# Mutations in a minibinder against riboflavin synthase

The target is riboflavin synthase from Lentisphaerota, possibly a single domain of it: MFTGLIQGTGRIVDRAASSGAGRLTVESEKEFVSLAYGESIAVNGACLTLERHDGRILVFHVMEESFRRTNLGKLPPGSPVNLERAMASGDRFGGHLVTGHVDACARILSRGPAGADTEFVLETPGEVAPFLVPKGCICVDGISLTVASLEADRFSVRIIPVTWTETALRFRKAGDFVNLEADLIGKYVCRQLQRMLGRGPETVSDPSSGRPLTMDDLREAGFQ

The starting binder has 63 residues: MTEKEFMLMTLARSHSAWSAQLRYLMRYYERKGGGNSQAGRQNRAFMRQFDRDVAALARQIAQ

A model of the two together, with the target as the first chain:
């Protein structure tokens, strides 16, 4: 379980993939205190298992699917990455907002100044589109951010100066891929709407009168 | 800012954004369907349960 508040950055040192499994080696900028074998760390928002560490060197077990589905298989050695340790079981935070399960990888269409901020425009993957609302939350490379604008096939986020300087996002450019995790509240809403209807949203309608909302109603009304 | 404070702020922002969009859609489709209906009652019940579930999550985060 994660918060979407980045604790530090690092750089990819090496990755090795074999049939069904692999390793990712990251050098953190700071040495984390009291790391444990088998601990979960989000790397660009992807929850990985810490297999070994030595000072600032972190070695993760990575399933091959994780390399394929995330930017961790795309970013070359030397690339900066965001790091967040999972909340310990003894923490008072019983709930969580970020799972570390990447829903999709998205291409950056553009970035540019927006006053004192930086604006990134991203392609909207189909897996994430239903869970975007204006001013809602989206996790980008492990960073919990707010949706600034939303269109049919793209959305934007605005990056305040402190987030710019303290995360790896400042090194991403148009054409690069970032990891997305959809808002858990959005997933909750969609699940509860499906439970109210008792079947898939694409098959439910009440053409003669007002009816409960569906996922398709959200999409048709421009929630993308 | 602490991790707890960050999570509570993020939850409040998400709750507000989703509530605004759901109320907009619910008003739109209720008018399209002729006003006070079974769907309207179901929508209001949904919003009450949504508020309760978010409040429960906020309490878990605060502990």
């Amino acid at each position: 379980m994660f918060t979407g508040l980045i604790q530090g950055t690092g750089r990819i040192v090496d990755r090795a993939a074999s049939s069904g499994a692999g390793r990712l080696t990251v050098e953190s900028e700071k040495e984390f205190v009291s790391l444990a074998y088998g601990e979960s760390i989000a790397v660009n928002g992807a929850c990985l298992t810490l297999e070994r560490h030595d000072g600032r060197i972190l070695v993760f077990h990575v399933m091959e699917e994780s390399f394929r589905r995330t930017n961790l298989g795309k970013l070359p050695p030397g690339s900066p990455v965001n790091l967040e340790r999972a909340m310990a079981s003894g923490d008072r935070f019983g709930g969580h907002l970020v799972t570390g399960h990447v829903d999709a990888c998205a291409r950056i269409l553009s970035r540019g100044p927006a006053g004192a901020d930086t604006e990134f425009v991203l392609e909207t993957p189909g897996e994430v589109a239903p869970f975007l609302v204006p001013k809602g939350c989206i996790c980008v490379d492990g960073i919990s951010l707010t949706v600034a604008s939303l269109e049919a096939d793209r959305f934007s986020v605005r990056i305040i100066p402190v987030t710019w300087t303290e995360t790896a996002l400042r090194f991403r450019k148009a054409g690069d891929f970032v990891n997305l995790e959809a808002d858990l509240i959005g997933k909750y809403v969609c699940r509860q709407l499906q439970r109210m209807l008792g079947r898939g949203p694409e098959t439910v309608s009440d053409p003669s009168s007002g009816r409960p909302l569906t996922m398709d109603d959200l999409r048709e009304a421009g929630f993308q | 800012m602490t991790e707890k404070e960050f999570m509570l702020m993020t939850l409040a922002r998400s709750h507000s954004a989703w509530s605004a969009q759901l109320r907009y859609l619910m008003r739109y489709y209720e008018r399209k369907g002729g006003g006070n209906s079974q769907a309207g009652r179901q929508n209001r019940a949904f919003m009450r349960q949504f508020d309760r579930d978010v409040a429960a999550l906020a309490r878990q985060i605060a502990q």

The binder is two helices joined by a loop. Its site on the target includes a largely hydrophobic helical face (Ile185, Tyr188, Val189, Leu193), loops bearing Thr3, Leu97 and Val133, charged groups such as Glu84 and Asp183, and the C-terminal stretch.

All structures and outcomes here come from computation, not from measurement. Each trial mutates the best design so far, called the reference, and is compared with it.

## Trial 1: glutamate 3 to arginine

Problem: What follows from changing glutamate 3 to arginine, early in the first helix?

Solution: Predicted affinity increases, and this variant becomes the reference. Glu3 hydrogen-bonds to target Gln7 but sits near the like charge of target Glu84. Arg3 forms a salt bridge with Glu84, hydrogen-bonds to the backbone of target Arg85 and touches target Met87. Turning repulsion into attraction probably explains the gain.

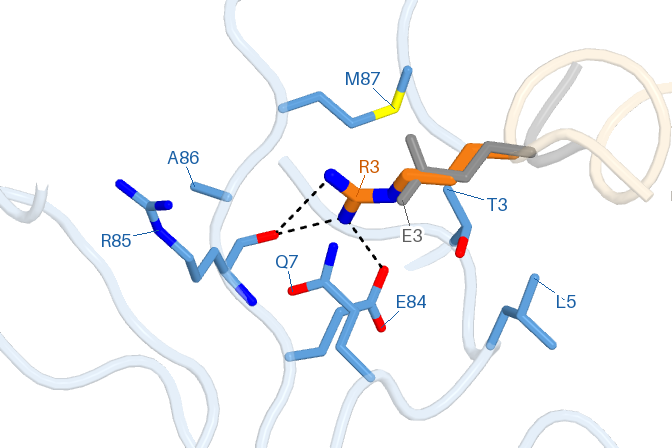
Glutamate 3 (gray) to arginine (orange), with target residues including Thr3, Gln7, Glu84 and Arg85 in blue. The close-ups each come from a single predicted structure, whose polar contacts are dashed; the description keeps to bonds found in a majority of the models.

## Trial 2: leucine 11 to lysine

Problem: How does leucine 11 to lysine, in the first helix, fare?

Solution: Predicted binding is far weaker, so Leu11 stays. It rests against target Leu97 and Ile185, whereas the lysine variant cannot be placed reliably. Burying a charge between those hydrophobic groups is likely costly.

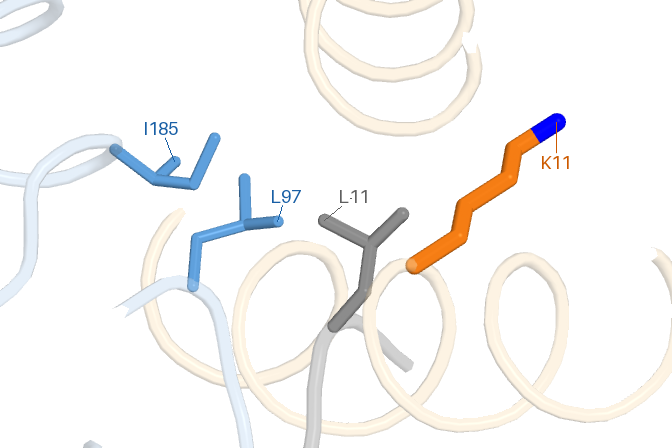
Leucine 11 to lysine, beside target Leu97 and Ile185.

## Trial 3: tryptophan 18 to alanine

Problem: What does tryptophan 18 to alanine do, midway along the first helix?

Solution: The variant is far less likely to bind, by the model, and is dropped. Trp18 spans target Phe131, Val133, Ile185, Gly186 and Val189. With alanine, no dependable arrangement emerges, presumably because a methyl group leaves this hydrophobic patch unfilled.

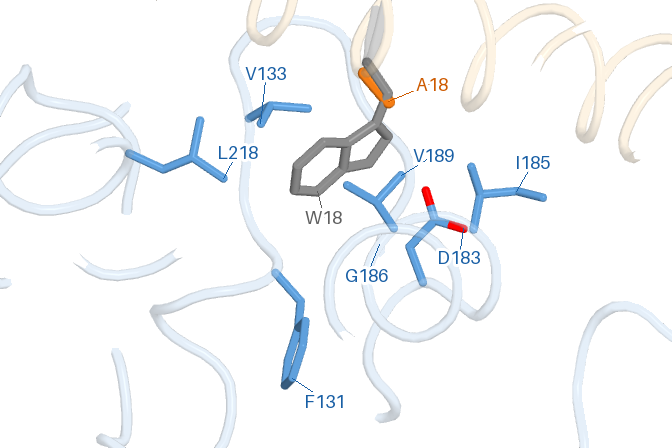
Tryptophan 18 to alanine, overlaid on the reference pose, near target Phe131, Val133, Ile185 and Val189.

## Trial 4: asparagine 36 to histidine

Problem: What is the effect of asparagine 36 to histidine, in the binder's loop?

Solution: Predicted affinity is about the same, and the reference stands. Asn36 hydrogen-bonds to the backbone of target Ser209 and touches target Gly210, while histidine finds no lasting partner. Those contacts appear to contribute little.

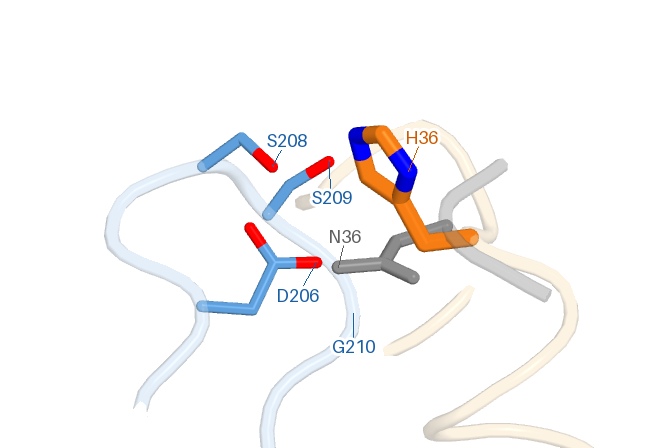
Asparagine 36 to histidine, near target Ser209 and Gly210.

## Trial 5: tyrosine 29 to leucine, glutamine 60 to glutamate

Problem: What happens with tyrosine 29 to leucine plus glutamine 60 to glutamate, one late in each helix?

Solution: Predicted binding is essentially unchanged, and the pair is not adopted. Leu29 loses the tyrosine's contact with target Asp217, position 60 moves from target Gly94 to Phe93, and binder Leu22 reaches target Leu193. These changes may be minor or may cancel.

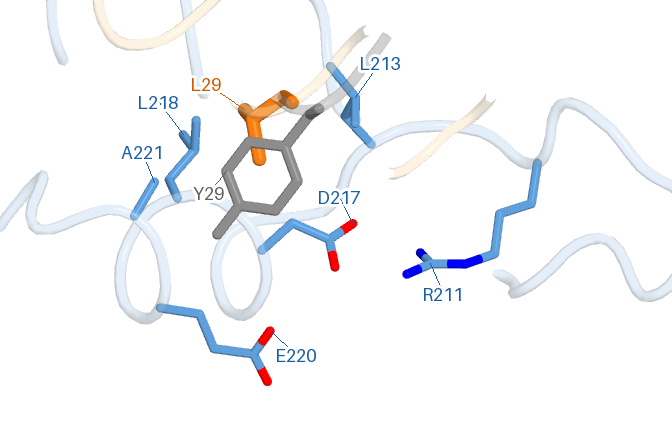
Tyrosine 29 to leucine, near target Leu213 and Asp217.

## Trial 6: phenylalanine 6 to methionine

Problem: How does phenylalanine 6 to methionine, in the first helix, compare?

Solution: Predicted affinity is lower, so Phe6 remains. Its ring lies against target Thr3, Gly4, Leu5 and Ser144, which methionine only grazes. A broad, rigid ring seems to cover this surface better than a flexible chain.

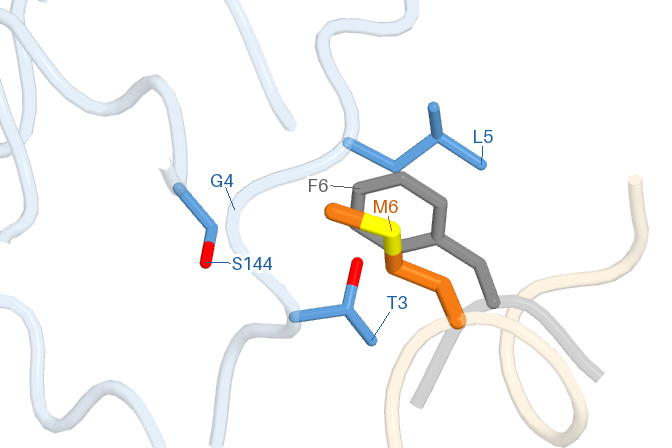
Phenylalanine 6 to methionine, with target Thr3, Gly4, Leu5 and Ser144.

## Trial 7: serine 14 to phenylalanine

Problem: What results from serine 14 to phenylalanine, in the first helix?

Solution: The variant is expected to be a far weaker binder and is set aside. Ser14 hydrogen-bonds to target Asp183 and fits against target Ile185. With phenylalanine, the binder's placement becomes uncertain. The ring cannot supply that hydrogen bond and is probably too bulky.

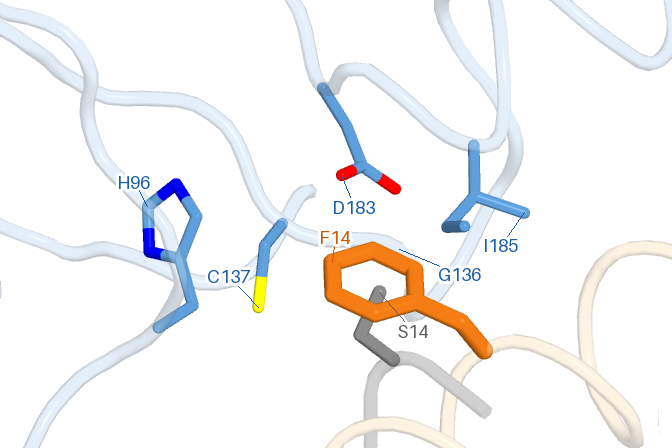
Serine 14 to phenylalanine, near target Asp183 and Ile185.

## Trial 8: glutamine 21 to leucine

Problem: Where does glutamine 21 to leucine, in the first helix, leave the design?

Solution: Predicted affinity holds level, and Gln21 is retained. Both side chains touch target Val133, but leucine exchanges target Pro134 and Phe223 for Leu218. One set of nonpolar contacts apparently substitutes for another.

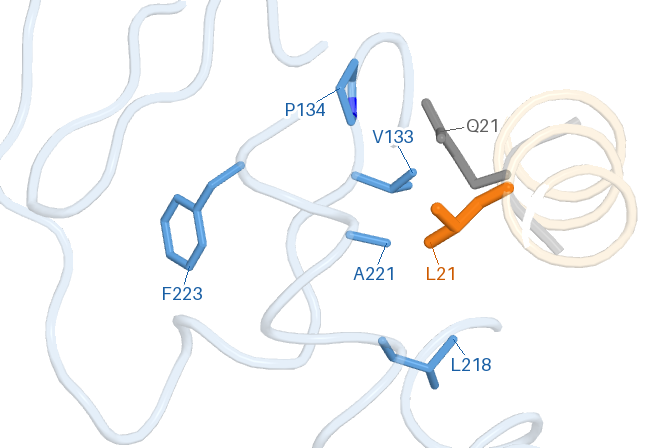
Glutamine 21 to leucine, among target Val133, Pro134, Leu218 and Phe223.

## Trial 9: glycine 34 to leucine

Problem: What does glycine 34 to leucine do in the binder's loop?

Solution: Predicted binding is stronger, and Leu34 joins the reference. Glycine has no persistent contact, and leucine merely brushes target Val204, but the binder shifts. Its Trp18, Leu22 and Phe46 gain packing against target Cys190, Leu193 and Tyr188, respectively, while its Ala17, Trp18 and Asp53 lose packing against target Lys135, Ile185 and Tyr188. Leucine's own contact hardly explains the gain; a less flexible loop might reseat the helices.

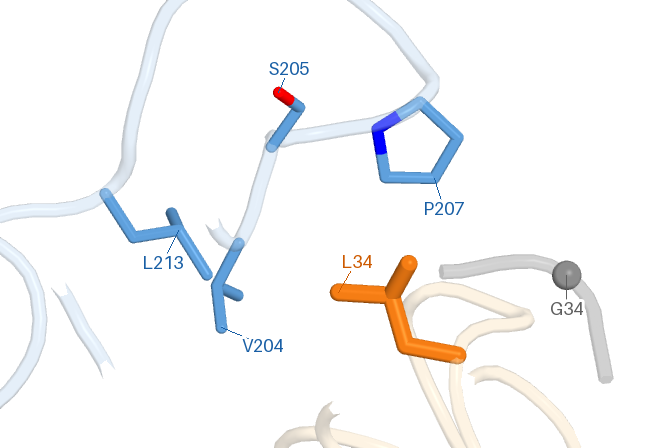
Glycine 34 to leucine, with the earlier binder overlaid on the variant's pose, near target Val204 and Pro207.

## Trial 10: tyrosine 24 to arginine

Problem: How does tyrosine 24 to arginine, in the first helix, turn out?

Solution: The variant is about as likely to bind, by the model, so Tyr24 stays. Both residues hydrogen-bond to the backbone of target Ala221. Arginine loses the ring's packing against target Ala221 and Gly222, perhaps offset by binder Tyr28 engaging target Asp217 and Glu220.

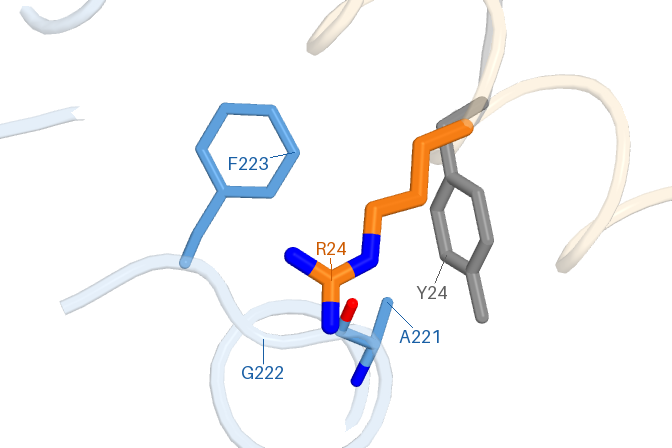
Tyrosine 24 to arginine, beside target Ala221, Gly222 and Phe223.

## Trial 11: phenylalanine 6 to leucine

Problem: What follows from phenylalanine 6 to leucine, in the first helix?

Solution: Predicted affinity decreases, and Phe6 is kept. Leucine touches target Leu5 but loses Thr3, Gly4 and Ser144, although binder Arg3 now also reaches Leu5. As with methionine, hydrophobicity without the ring's shape seems insufficient.

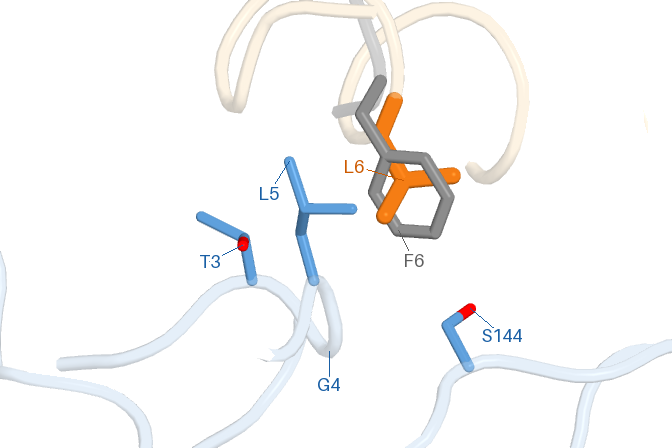
Phenylalanine 6 to leucine, with target Thr3, Gly4, Leu5 and Ser144.

## Trial 12: aspartate 53 to isoleucine

Problem: What is the effect of aspartate 53 to isoleucine, in the second helix?

Solution: Predicted binding is similar, and the reference stands. Aspartate hydrogen-bonds to target Tyr188, whereas isoleucine leans against it. Tyrosine offers both a hydroxyl and a ring, which may let either chemistry serve.

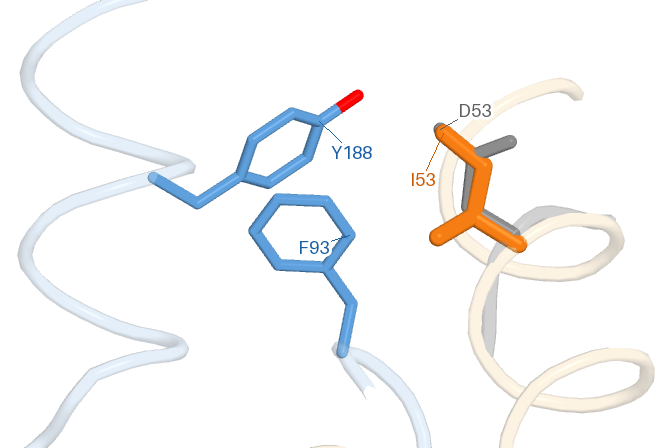
Aspartate 53 to isoleucine, near target Phe93 and Tyr188.

## Trial 13: alanine 17 to lysine, glutamine 60 to tyrosine

Problem: How do alanine 17 to lysine and glutamine 60 to tyrosine, one in each helix, fare together?

Solution: Predicted affinity is far lower, and neither is kept. Lys17 presses against target Lys135 and Gly136, which alanine only skims. Tyr60 leaves target Gly94 for Asp91 and Arg92. Binder Arg13 trades its hydrogen bond with target Thr146 for one to the Lys135 backbone, and binder Trp18 gains one to target Asp183. Crowding or repulsion between the lysines could outweigh the added contacts, but neither mutation is tested alone.

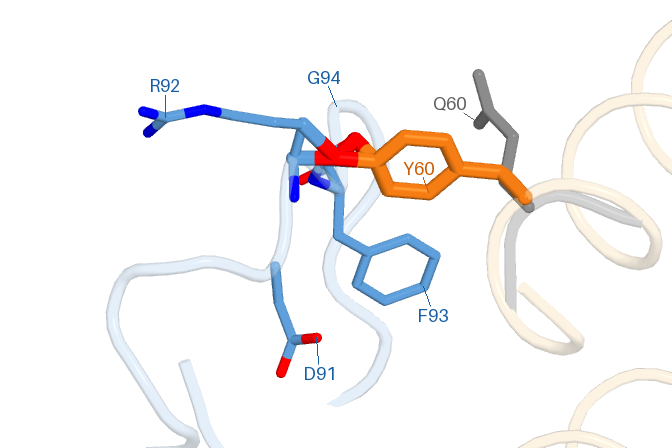
Glutamine 60 to tyrosine, beside target Asp91, Arg92, Phe93 and Gly94.

## Trial 14: phenylalanine 50 to arginine, leucine 57 to aspartate

Problem: What happens with phenylalanine 50 to arginine and leucine 57 to aspartate, both in the second helix?

Solution: The variant is far less likely to bind, by the model, and is discarded. Phe50 covers target Ile185, Tyr188 and Val189, and Leu57 meets target Phe93 and Gly94. The variant has no convincing placement. Charges probably suit these nonpolar surfaces poorly, though each mutation's share is unknown.

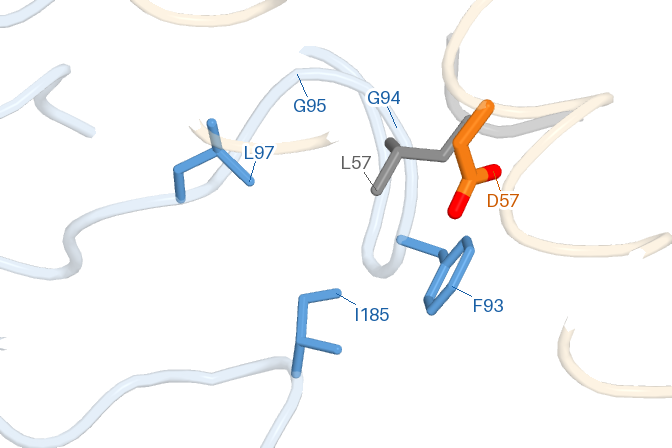
Leucine 57 to aspartate, overlaid on the reference pose, near target Phe93, Gly94 and Leu97.

## Trial 15: phenylalanine 50 to arginine, glutamine 60 to valine

Problem: What results from phenylalanine 50 to arginine with glutamine 60 to valine, in the same helix?

Solution: Predicted binding is far weaker, leaving the reference unchanged. Arg50 keeps target Tyr188 but loses Ile185 and Val189, and Val60 scarcely reaches target Gly94. The binder shifts, its Trp18 gaining target Ile185 and its Met7 losing target Met87. Arg50, shared with the previous trial, is the likelier cause, though it is never isolated.

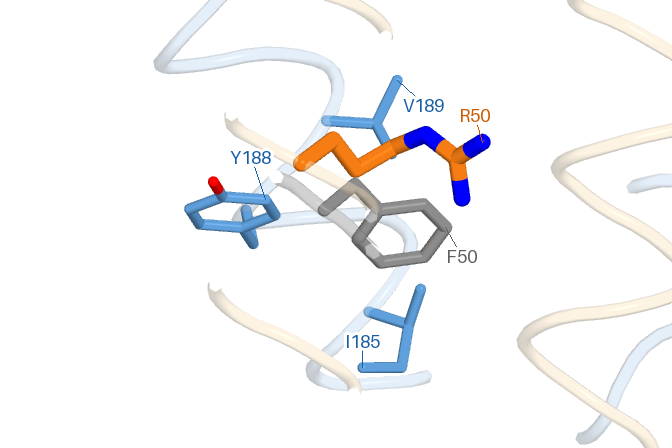
Phenylalanine 50 to arginine, with target Ile185, Tyr188 and Val189.

## Trial 16: tyrosine 29 to leucine, glutamine 60 to glutamate

Problem: What do tyrosine 29 to leucine and glutamine 60 to glutamate do in the current reference?

Solution: Predicted affinity is higher, and both are carried forward. Tyr29 only grazes target Leu197 and Val204, whereas Leu29 settles against target Asp217. Glu60 sits more loosely by target Gly94 than glutamine does. Binder Trp18 and Gln21 gain hydrogen bonds to target Asp183 and the Ala221 backbone, respectively. Binder Leu25 gains target Leu213, while binder Phe46 loses target Met196.

Neither mutation can be credited alone. The same pair is neutral in trial 5, whose reference lacks only Leu34, so the benefit may depend on the shifted pose.

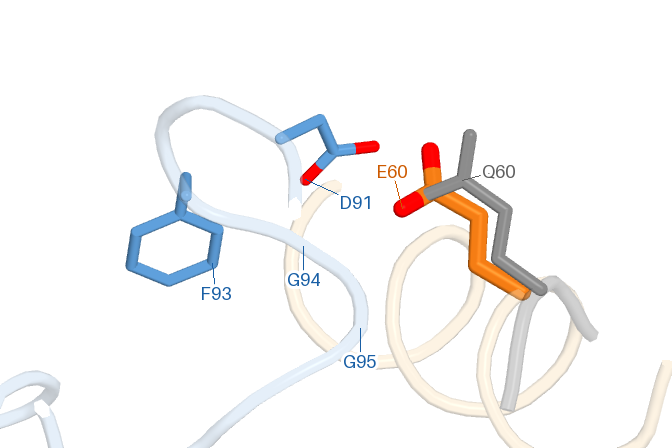
Glutamine 60 to glutamate, near target Phe93, Gly94 and Gly95.

## Trial 17: glutamine 38 to phenylalanine, arginine 41 to histidine

Problem: How do glutamine 38 to phenylalanine and arginine 41 to histidine, early in the second helix, compare?

Solution: Predicted affinity hardly moves, and neither is adopted. Phe38 keeps the backbone hydrogen bond to target Ser209 and exchanges target Pro212 for Arg199, Gly200 and Pro201. His41 loses arginine's hydrogen bond to Ser209, while binder Phe46 regains target Met196. Gains and losses may balance.

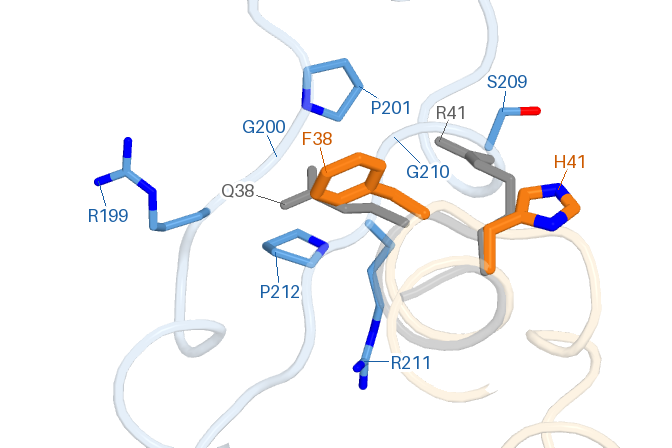
Glutamine 38 to phenylalanine and arginine 41 to histidine, near target Arg199, Pro201, Ser209 and Gly210.

## Trial 18: arginine 13 to isoleucine

Problem: What does arginine 13 to isoleucine do in the first helix?

Solution: Predicted binding is much the same, so Arg13 stays. Isoleucine keeps contact with target Cys137 but gives up the packing and hydrogen bond with target Thr146, which therefore seem dispensable.

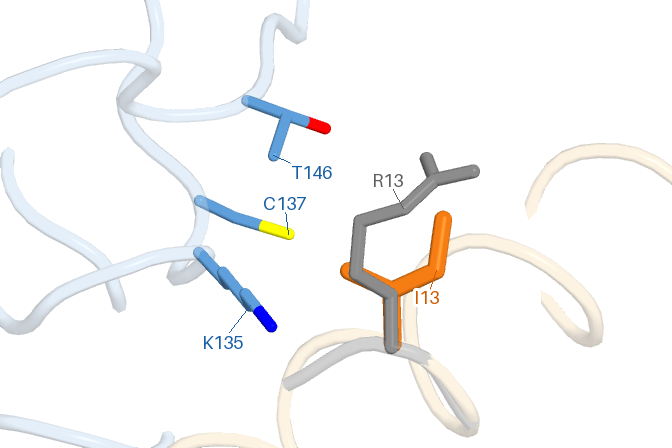
Arginine 13 to isoleucine, with target Lys135, Cys137 and Thr146.

## The resulting design

The best design combines glutamate 3 to arginine, tyrosine 29 to leucine, glycine 34 to leucine and glutamine 60 to glutamate. It is expected to be a far stronger binder than the start, and its interface is modelled with confidence.

Its sequence is: MTRKEFMLMTLARSHSAWSAQLRYLMRYLERKGLGNSQAGRQNRAFMRQFDRDVAALAREIAQ

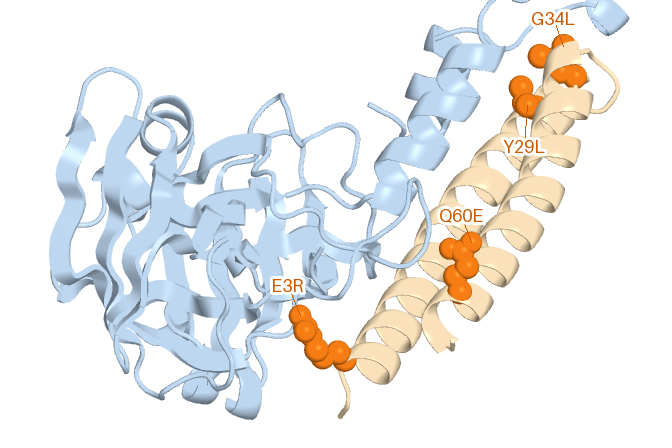
The whole complex, with the target pale blue, the binder pale orange and side chains that differ from the start as orange spheres.

## What this target wants

The predictions favor a hydrophobic core on the binder: Leu11 against target Leu97 and Ile185, a large aromatic Trp18 between target Val133 and Val189, and probably Phe50 against target Ile185, Tyr188 and Val189. They also favor a small hydrogen-bonding Ser14 facing target Asp183, the flat ring of Phe6 over target Thr3 to Leu5, and a positive Arg3 beside target Glu84.

Binder Leu34 improves predicted binding, perhaps indirectly, and the Leu29 and Glu60 pair helps once it is present. Binder positions 13, 21, 24, 36 and 53, and 38 with 41, tolerate the replacements tried.

The predictions argue against burying charge in the core, shrinking the binder's Trp18, putting bulk at its position 14, replacing its Phe6 with a nonaromatic chain, or leaving an acid next to target Glu84.